# A minibinder against a charged face of a Lokiarchaeota protein

A surface that mixes lysine and arginine with exposed hydrophobic side chains poses a chemical problem: a partner has to cover nonpolar patches that lie right beside charges that prefer water. Such a surface was the site here, on a PD-(D/E)XK endonuclease-like domain-containing protein from a Candidatus Lokiarchaeota archaeon. The structures and binding effects described, however plausible, were computed and not measured.

Target sequence: MIRRRDFIHQKIKYSFNWNVENHKAKMRQLYSNREEFKKLGIFLKRIYQGAIPDNLFNMKSIARASQFRITGLKNSYVKSLSKKLIRKEKIKLYNEDYKLSKFAQNVFLNYQKNQIKKIPGHEPILKNILIKDKDSIAIEVPIWYKNNVKNLTGHIDLIQIDNNRIKVIDYKPEGKFFYSLPQVATYGLLIKKLIKTEELTCISFNKNKAWEYKPELLLSSDLKEYLMLHKVKRTWENYI

Starting minibinder, 73 residues: MDKEDFQLFFWELSDEQLDKYYEEFLEIMKEYNLTGEEIFNYFEEFIDKNPGLDDETEAKNFLKYLKEKGKKR

Computed backbone of the complex, before any changes:
Amino acid sequence: MIRRRDFIHQKIKYSFNWNVENHKAKMRQLYSNREEFKKLGIFLKRIYQGAIPDNLFNMKSIARASQFRITGLKNSYVKSLSKKLIRKEKIKLYNEDYKLSKFAQNVFLNYQKNQIKKIPGHEPILKNILIKDKDSIAIEVPIWYKNNVKNLTGHIDLIQIDNNRIKVIDYKPEGKFFYSLPQVATYGLLIKKLIKTEELTCISFNKNKAWEYKPELLLSSDLKEYLMLHKVKRTWENYI
Amino acid sequence: MDKEDFQLFFWELSDEQLDKYYEEFLEIMKEYNLTGEEIFNYFEEFIDKNPGLDDETEAKNFLKYLKEKGKKR
């Protein structure tokens, strides 16, 4: 059974969907961290109940994690650094045979077969995954951090539980994963504030490839020093 | 359940309210020897039965619920 709750945040509709059957099956299979994973279940149930700080999401003065992007770096430098991070195994690269990439390919093929000329958006890709993939728990998940000093909101494309590991997943159809790495890593770090686990990774994917990495990569000296050298603003550092 | 969890689930509480209700929570845990897993199970039961409360009312009623469950154990 998939439970749905719609939110309007800054005039954009988000459709939270929670596959409760997949979630319950994963909870029965946990071999560690049951208390922390119970907390995740309560968090998702509260979202389904509409118990989220809508005012925080609707205030334009509050930062949104989707605004955290690496900008102002030449494509050749992005390509070079990305290759280095993959060689050093800070990023694991998957090709078009990756499971989520195959799900995306199937949606593209279905659009082609039905003569739909537009590119599939996030919703058809994510809903198809949520319905068909047993590891997929929830899509378009509101997430936030609120204290007296700093406030941050976001919407996570997809959360999976796989082999006692949480996967925080973002669909980027253009495949420019480096530029959005701060956004996706921030989602991972926010979930780690909620769930105290060492077993969490971030995934960016499209129909052709995927990147998998620890969210702490965003805070690593290798990345930070490289961005500082090239005078790239690191807007996320004030919030994480 | 720690203080950050209270802040997350009852985000409209003032710092003063948060301190007050969290201290009461700790007293309840000590008096009835409640475990972390039990607390989250009781919280899940509580929110299923009691939707749509403001945060202060929800926190107060949850603590009352915990006392009732602790006494019946």

Each candidate was made from the best design so far, called the template, and compared with it.

## Helix 3 and its neighbours along the target's basic helix

With Glu37Asn and Asp48Glu in place, the first candidate was predicted to bind far worse. In the template's helix 3, Glu37 had only grazed target Glu35, while Asp48 had lain against target Lys45 in a salt bridge. Glutamate kept that charge on a longer arm, which may have spoiled the geometry, but the candidate had no reliable pose in which to check. Neither swap was kept.

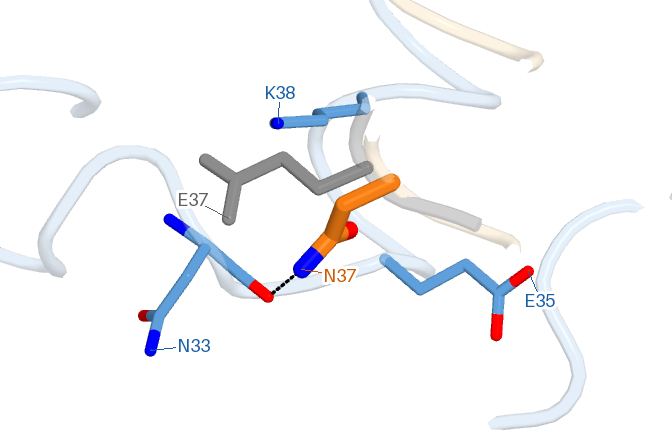
Glu37Asn near target Asn33, Glu35 and Lys38, with the old side chain gray, the new one orange and target residues blue. The close-ups each come from a single predicted structure, whose polar contacts are dashed; the description keeps to bonds found in a majority of the models.

The Glu37Ile, Phe40Leu and Glu44Leu candidate was expected to lose a great deal of affinity. Binder Phe40 had rested on target Glu35, Lys39 and Ile42, and binder Glu44 had covered target Ile42 while pairing with Lys38 and Lys45. Leucine could not replace those salt bridges, but with three swaps and no dependable complex, this candidate alone could not locate the fault.

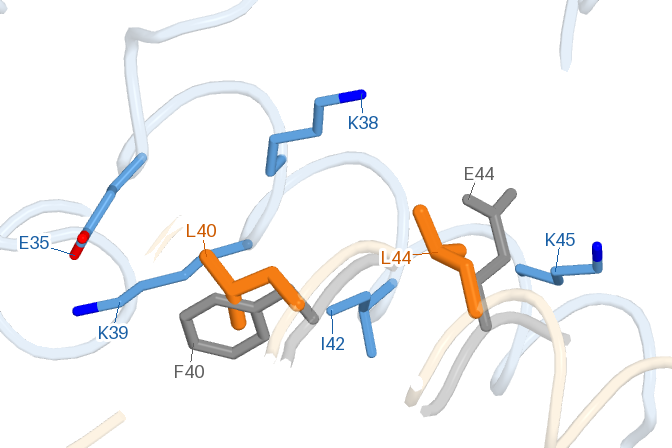
Phe40Leu and Glu44Leu opposite target Glu35, Lys38, Lys39, Ile42 and Lys45.

For Phe9Trp, Asp15Asn and Glu44Ile, predicted binding went steeply downward. Phe9, in binder helix 1, had contacted target Lys39 and Ile42, and Asp15, in helix 2, had hydrogen-bonded to target Asn148. The candidate could not be placed with confidence. Crowding by the larger ring or the removal of acidic groups could each have contributed.

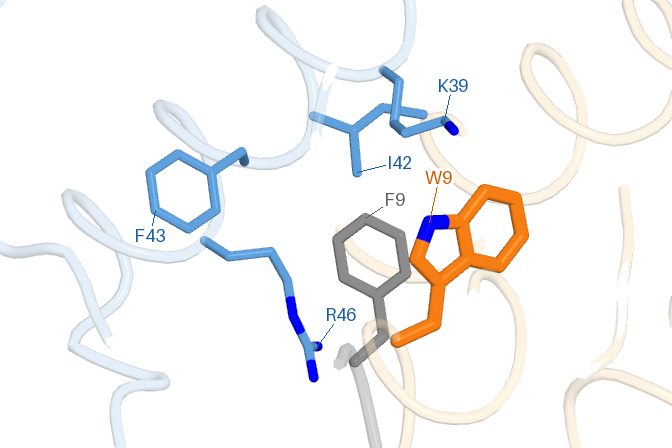
Phe9Trp laid onto the template's pose, among target Lys39, Ile42, Phe43 and Arg46.

Gly36His, Phe40Thr and Ile47Asp rendered the modelled binder far less potent than the template. Binder Gly36 had scarcely reached target Glu35, whereas binder Ile47 had leaned on target Lys45 and Arg46. Those basic side chains have long hydrocarbon stems, so an acid need not suit them better than a hydrophobe. Lost nonpolar packing at positions 40 and 47 was a plausible cause, although no trustworthy pose emerged. The starting design remained the template.

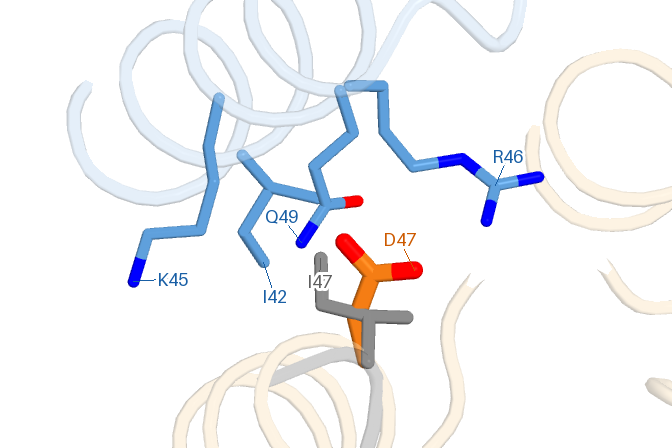
Ile47Asp laid onto the template's pose, beside target Ile42, Lys45, Arg46 and Gln49.

Carrying just Glu37Ile and Phe40Leu, the binder was predicted to bind better. Where glutamate had hardly engaged, Ile37 settled against target Glu35 and Lys38 and made a backbone hydrogen bond to Glu35. Leu40 retained the phenylalanine's partners and added target Lys38. Closer packing and the removal of an acid near target Glu35 may both have helped. This candidate became the template.

It differed from the second candidate only in retaining Glu44, which tied that earlier large loss to Glu44Leu.

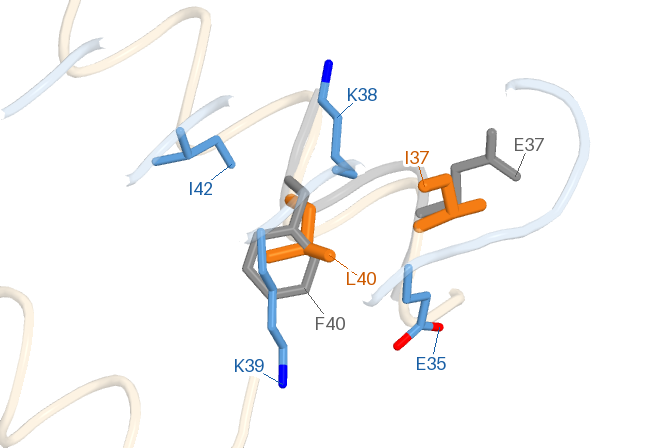
Phe40Leu and Glu37Ile against target Glu35, Lys38, Lys39 and Ile42.

The Phe9Ile and Leu40Arg candidate lost much of the template's computed affinity. In the template, Phe9 had lain on target Ile42 and Arg46, and Leu40 among target Glu35, Lys38, Lys39 and Ile42. No convincing complex formed. Isoleucine may have lacked the ring's reach, and arginine may have been repelled by the lysines.

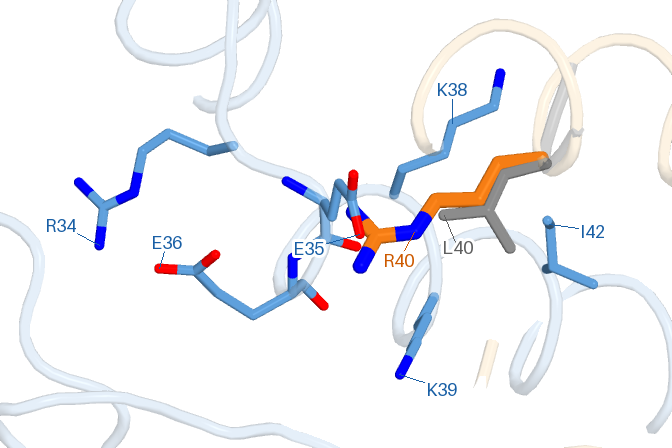
Leu40Arg laid onto the template's pose, near target Glu35, Lys38, Lys39 and Ile42.

Ile37Asp with Ile47Leu sent predicted binding sharply down. Aspartate put an acid back near target Glu35 and gave up the hydrophobe that had met Glu35 and Lys38. Leucine changed the branching of the side chain facing target Lys45 and Arg46. The first change looked chemically harsher, but the pose was uncertain and neither was tested alone.

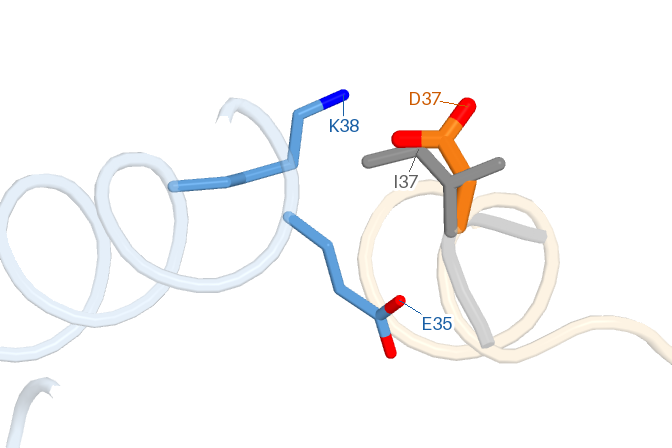
Ile37Asp beside target Glu35 and Lys38.

## The acidic side chains of helices 1 and 3

Glu4Asp and Leu53Met made for a more potent binder in the prediction. In binder helix 1, Glu4 had merely brushed target Lys193, whereas Asp4 formed a salt bridge with target Lys196, already the partner of binder Asp2 in the starting design. Binder loop position 53 had no lasting target contact before or after. The shorter acid's new pairing was the likelier explanation, though not an isolated one, and both swaps entered the template.

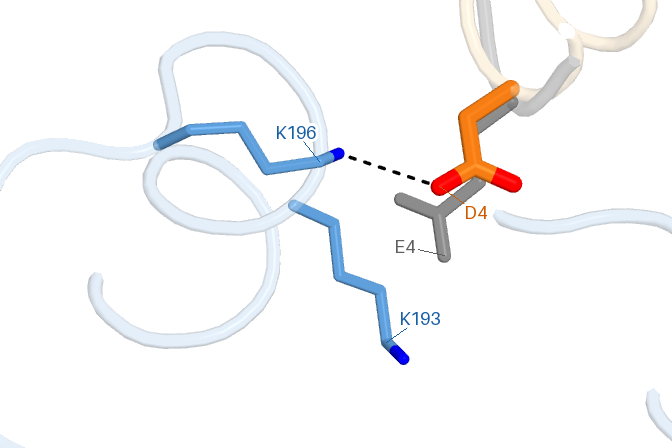
Glu4Asp with target Lys193 and Lys196.

With Asp5Gln and Glu44Asp in place, the binder was expected to bind far worse. Glutamine removed the charge that had paired binder position 5 with target Lys39. Aspartate kept the charge at position 44 but may have been too short to span target Lys38 and Lys45 across Ile42. Without a reliable pose, both readings stayed tentative.

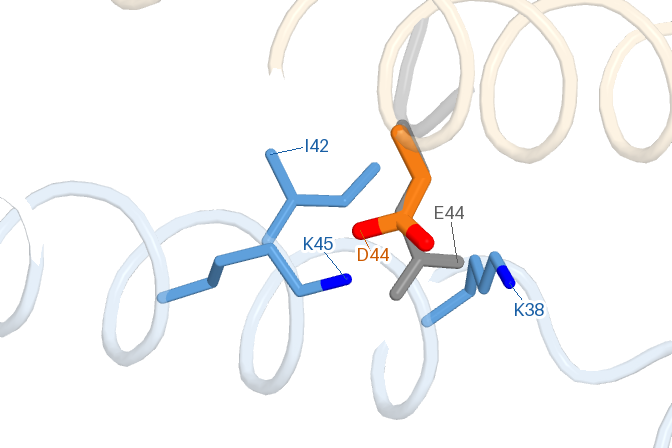
Glu44Asp laid onto the template's pose, facing target Lys38, Ile42 and Lys45.

The Ser14Thr, Glu44Leu and Pro51Ser candidate was predicted to suffer a large loss of affinity. Binder Leu44 still touched target Ile42 and Lys45, but its contact with Lys38 and the glutamate's salt bridges were gone. Binder loop positions 14 and 51 had no steady hold on the target in either form. The missing charge was the probable cause, in line with the earlier Glu44Leu comparison.

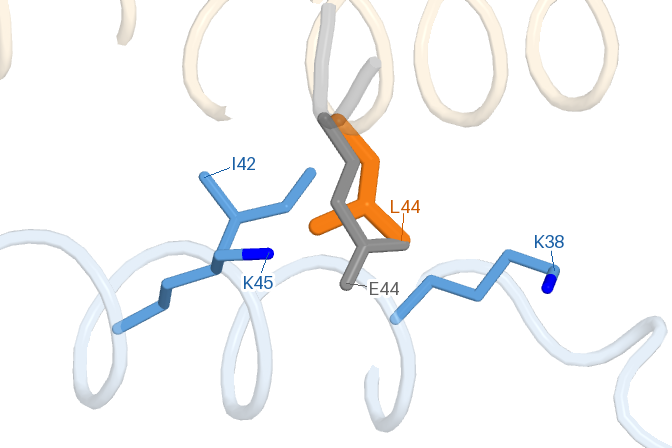
Glu44Leu among target Lys38, Ile42 and Lys45.

## The aromatic residues and nearby loops

For Trp11Phe and Ile47Leu, the direction of computed binding was strongly downward. Trp11, in the loop after binder helix 1, had spread over target Ala51, Ile52, Pro53 and Trp144, a patch that a smaller ring might cover poorly. However, the candidate had no secure placement, and Ile47Leu had now appeared in two heavy losses, so either swap could have been responsible.

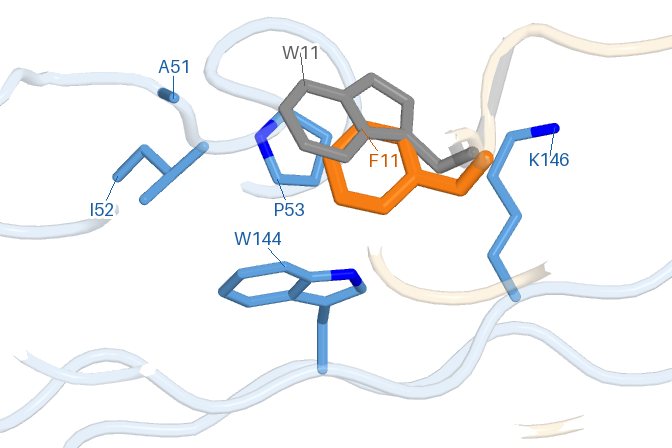
Trp11Phe laid onto the template's pose, by target Ala51, Ile52, Pro53 and Trp144.

Phe9Trp and Asn41Glu left the modelled binder much less potent. Binder Phe9 had fitted against target Ile42 and Arg46, with a backbone hydrogen bond to the latter, and binder Asn41 had hydrogen-bonded to target Lys38. Glutamate could in principle pair with that lysine, so suspicion fell again on tryptophan's bulk, though there was no credible pose to confirm it.

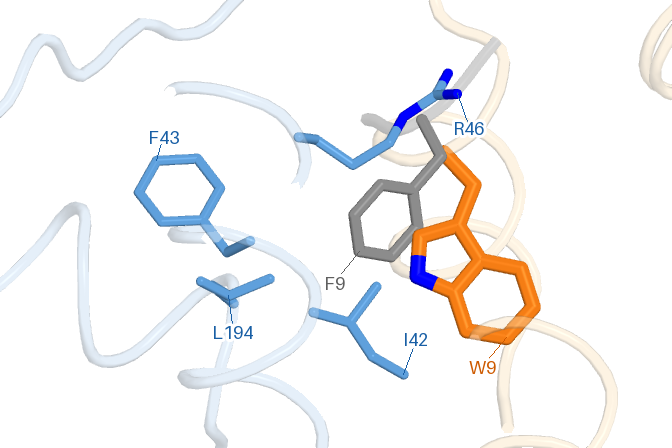
Phe9Trp laid onto the template's pose, near target Ile42, Phe43, Arg46 and Leu194.

With Lys20Glu, Pro51Ser and Gly52Lys, the binder was predicted to bind better. Binder positions 20, in helix 2, and 51 remained without steady target contacts. Unlike the glycine, Lys52 reached target Ala51, but it also brought a positive charge close to target Arg46, and binder Phe9 lost its backbone hydrogen bond to that arginine. These mixed contacts did not clearly explain the gain. All three swaps passed into the template.

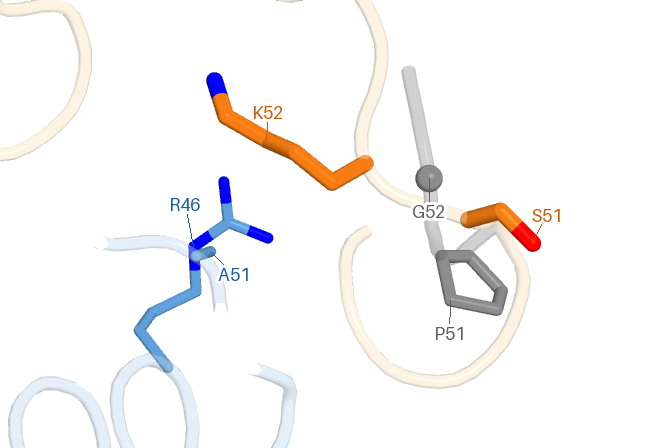
Gly52Lys and Pro51Ser near target Arg46 and Ala51.

The Trp11Ile and Lys52Tyr candidate gave up a large share of the expected affinity. Binder Ile11 kept target Pro53 and Trp144 and picked up Lys146, but let go of Ala51 and Ile52. Binder Tyr52 still met target Ala51, without the charge repulsion. Elsewhere, binder Phe9 regained its hydrogen bond to target Arg46 but lost contact with Phe43, and binder Leu40 gained target Lys39. The reduced coverage at position 11 probably outweighed the gains.

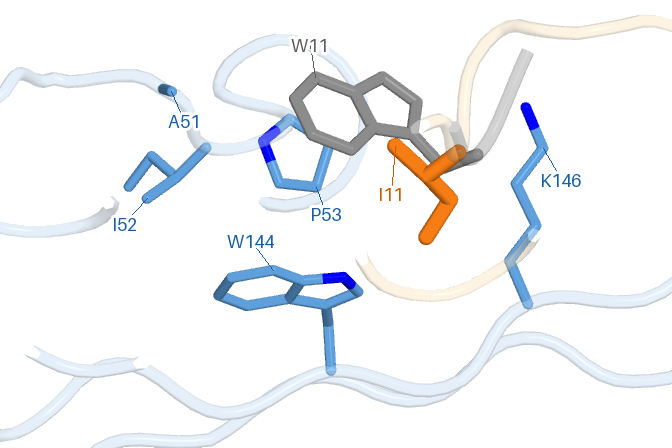
Trp11Ile with target Ala51, Ile52, Pro53, Trp144 and Lys146.

Gln7Met and Phe9Ala took predicted binding far below the template's. Binder Gln7 had hydrogen-bonded to the backbone of target Lys146, a role for which methionine is poorly equipped. Alanine removed the ring that had nestled against target Ile42, Phe43 and Arg46, presumably leaving a gap. No well-defined complex resulted, and the swaps were not kept.

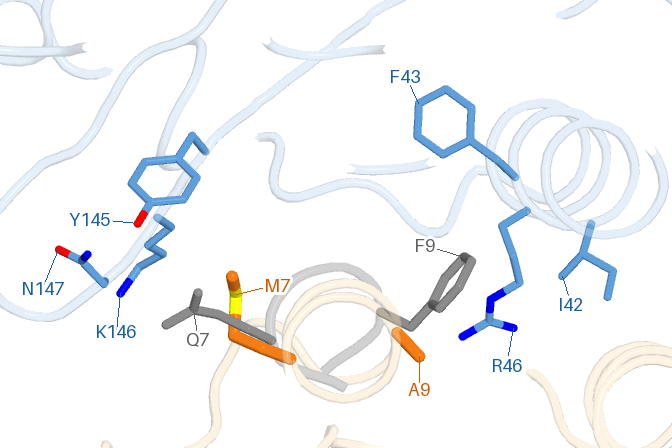
Phe9Ala and Gln7Met laid onto the template's pose, near target Ile42, Phe43, Arg46 and Lys146.

## The whole interface

The best design was the thirteenth candidate, which carried Glu4Asp, Lys20Glu, Glu37Ile, Phe40Leu, Pro51Ser, Gly52Lys and Leu53Met. Its interface was modelled with confidence, and it was predicted to bind far better than the starting design.

Final sequence: MDKDDFQLFFWELSDEQLDEYYEEFLEIMKEYNLTGIEILNYFEEFIDKNSKMDDETEAKNFLKYLKEKGKKR

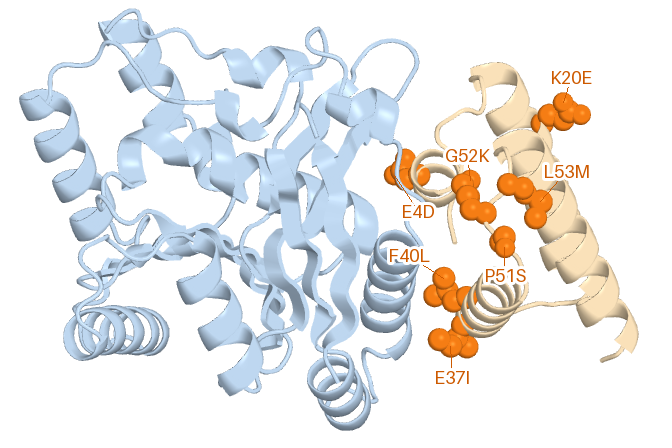
The final complex, with the target pale blue, the binder pale orange and side chains that differ from the start as orange spheres.

The predictions favored a fitted hydrophobic centre bordered by acids. At the centre, binder Leu8, Phe9 and Trp11 covered the target surface around Ile42, Phe43, Pro53 and Trp144. Nonpolar Ile37, Leu40, Phe43 and Ile47 of the binder followed the target's basic helix. Among the binder's acids, Glu44 had the clearest support, bridging target Lys38 and Lys45. Binder Asp2 and Asp4 paired with target Lys196, and binder Asp5, Asp48 and Glu58 with target Lys39, Lys45 and Arg46 respectively.

The predictions argued most directly against trading binder Glu44 for a hydrophobe. They also disfavored resizing the binder's Phe9, shrinking Trp11, replacing Ile47, and putting an acid at position 37 or a polar residue at 40. Those warnings came from combined swaps, so each was less certain on its own.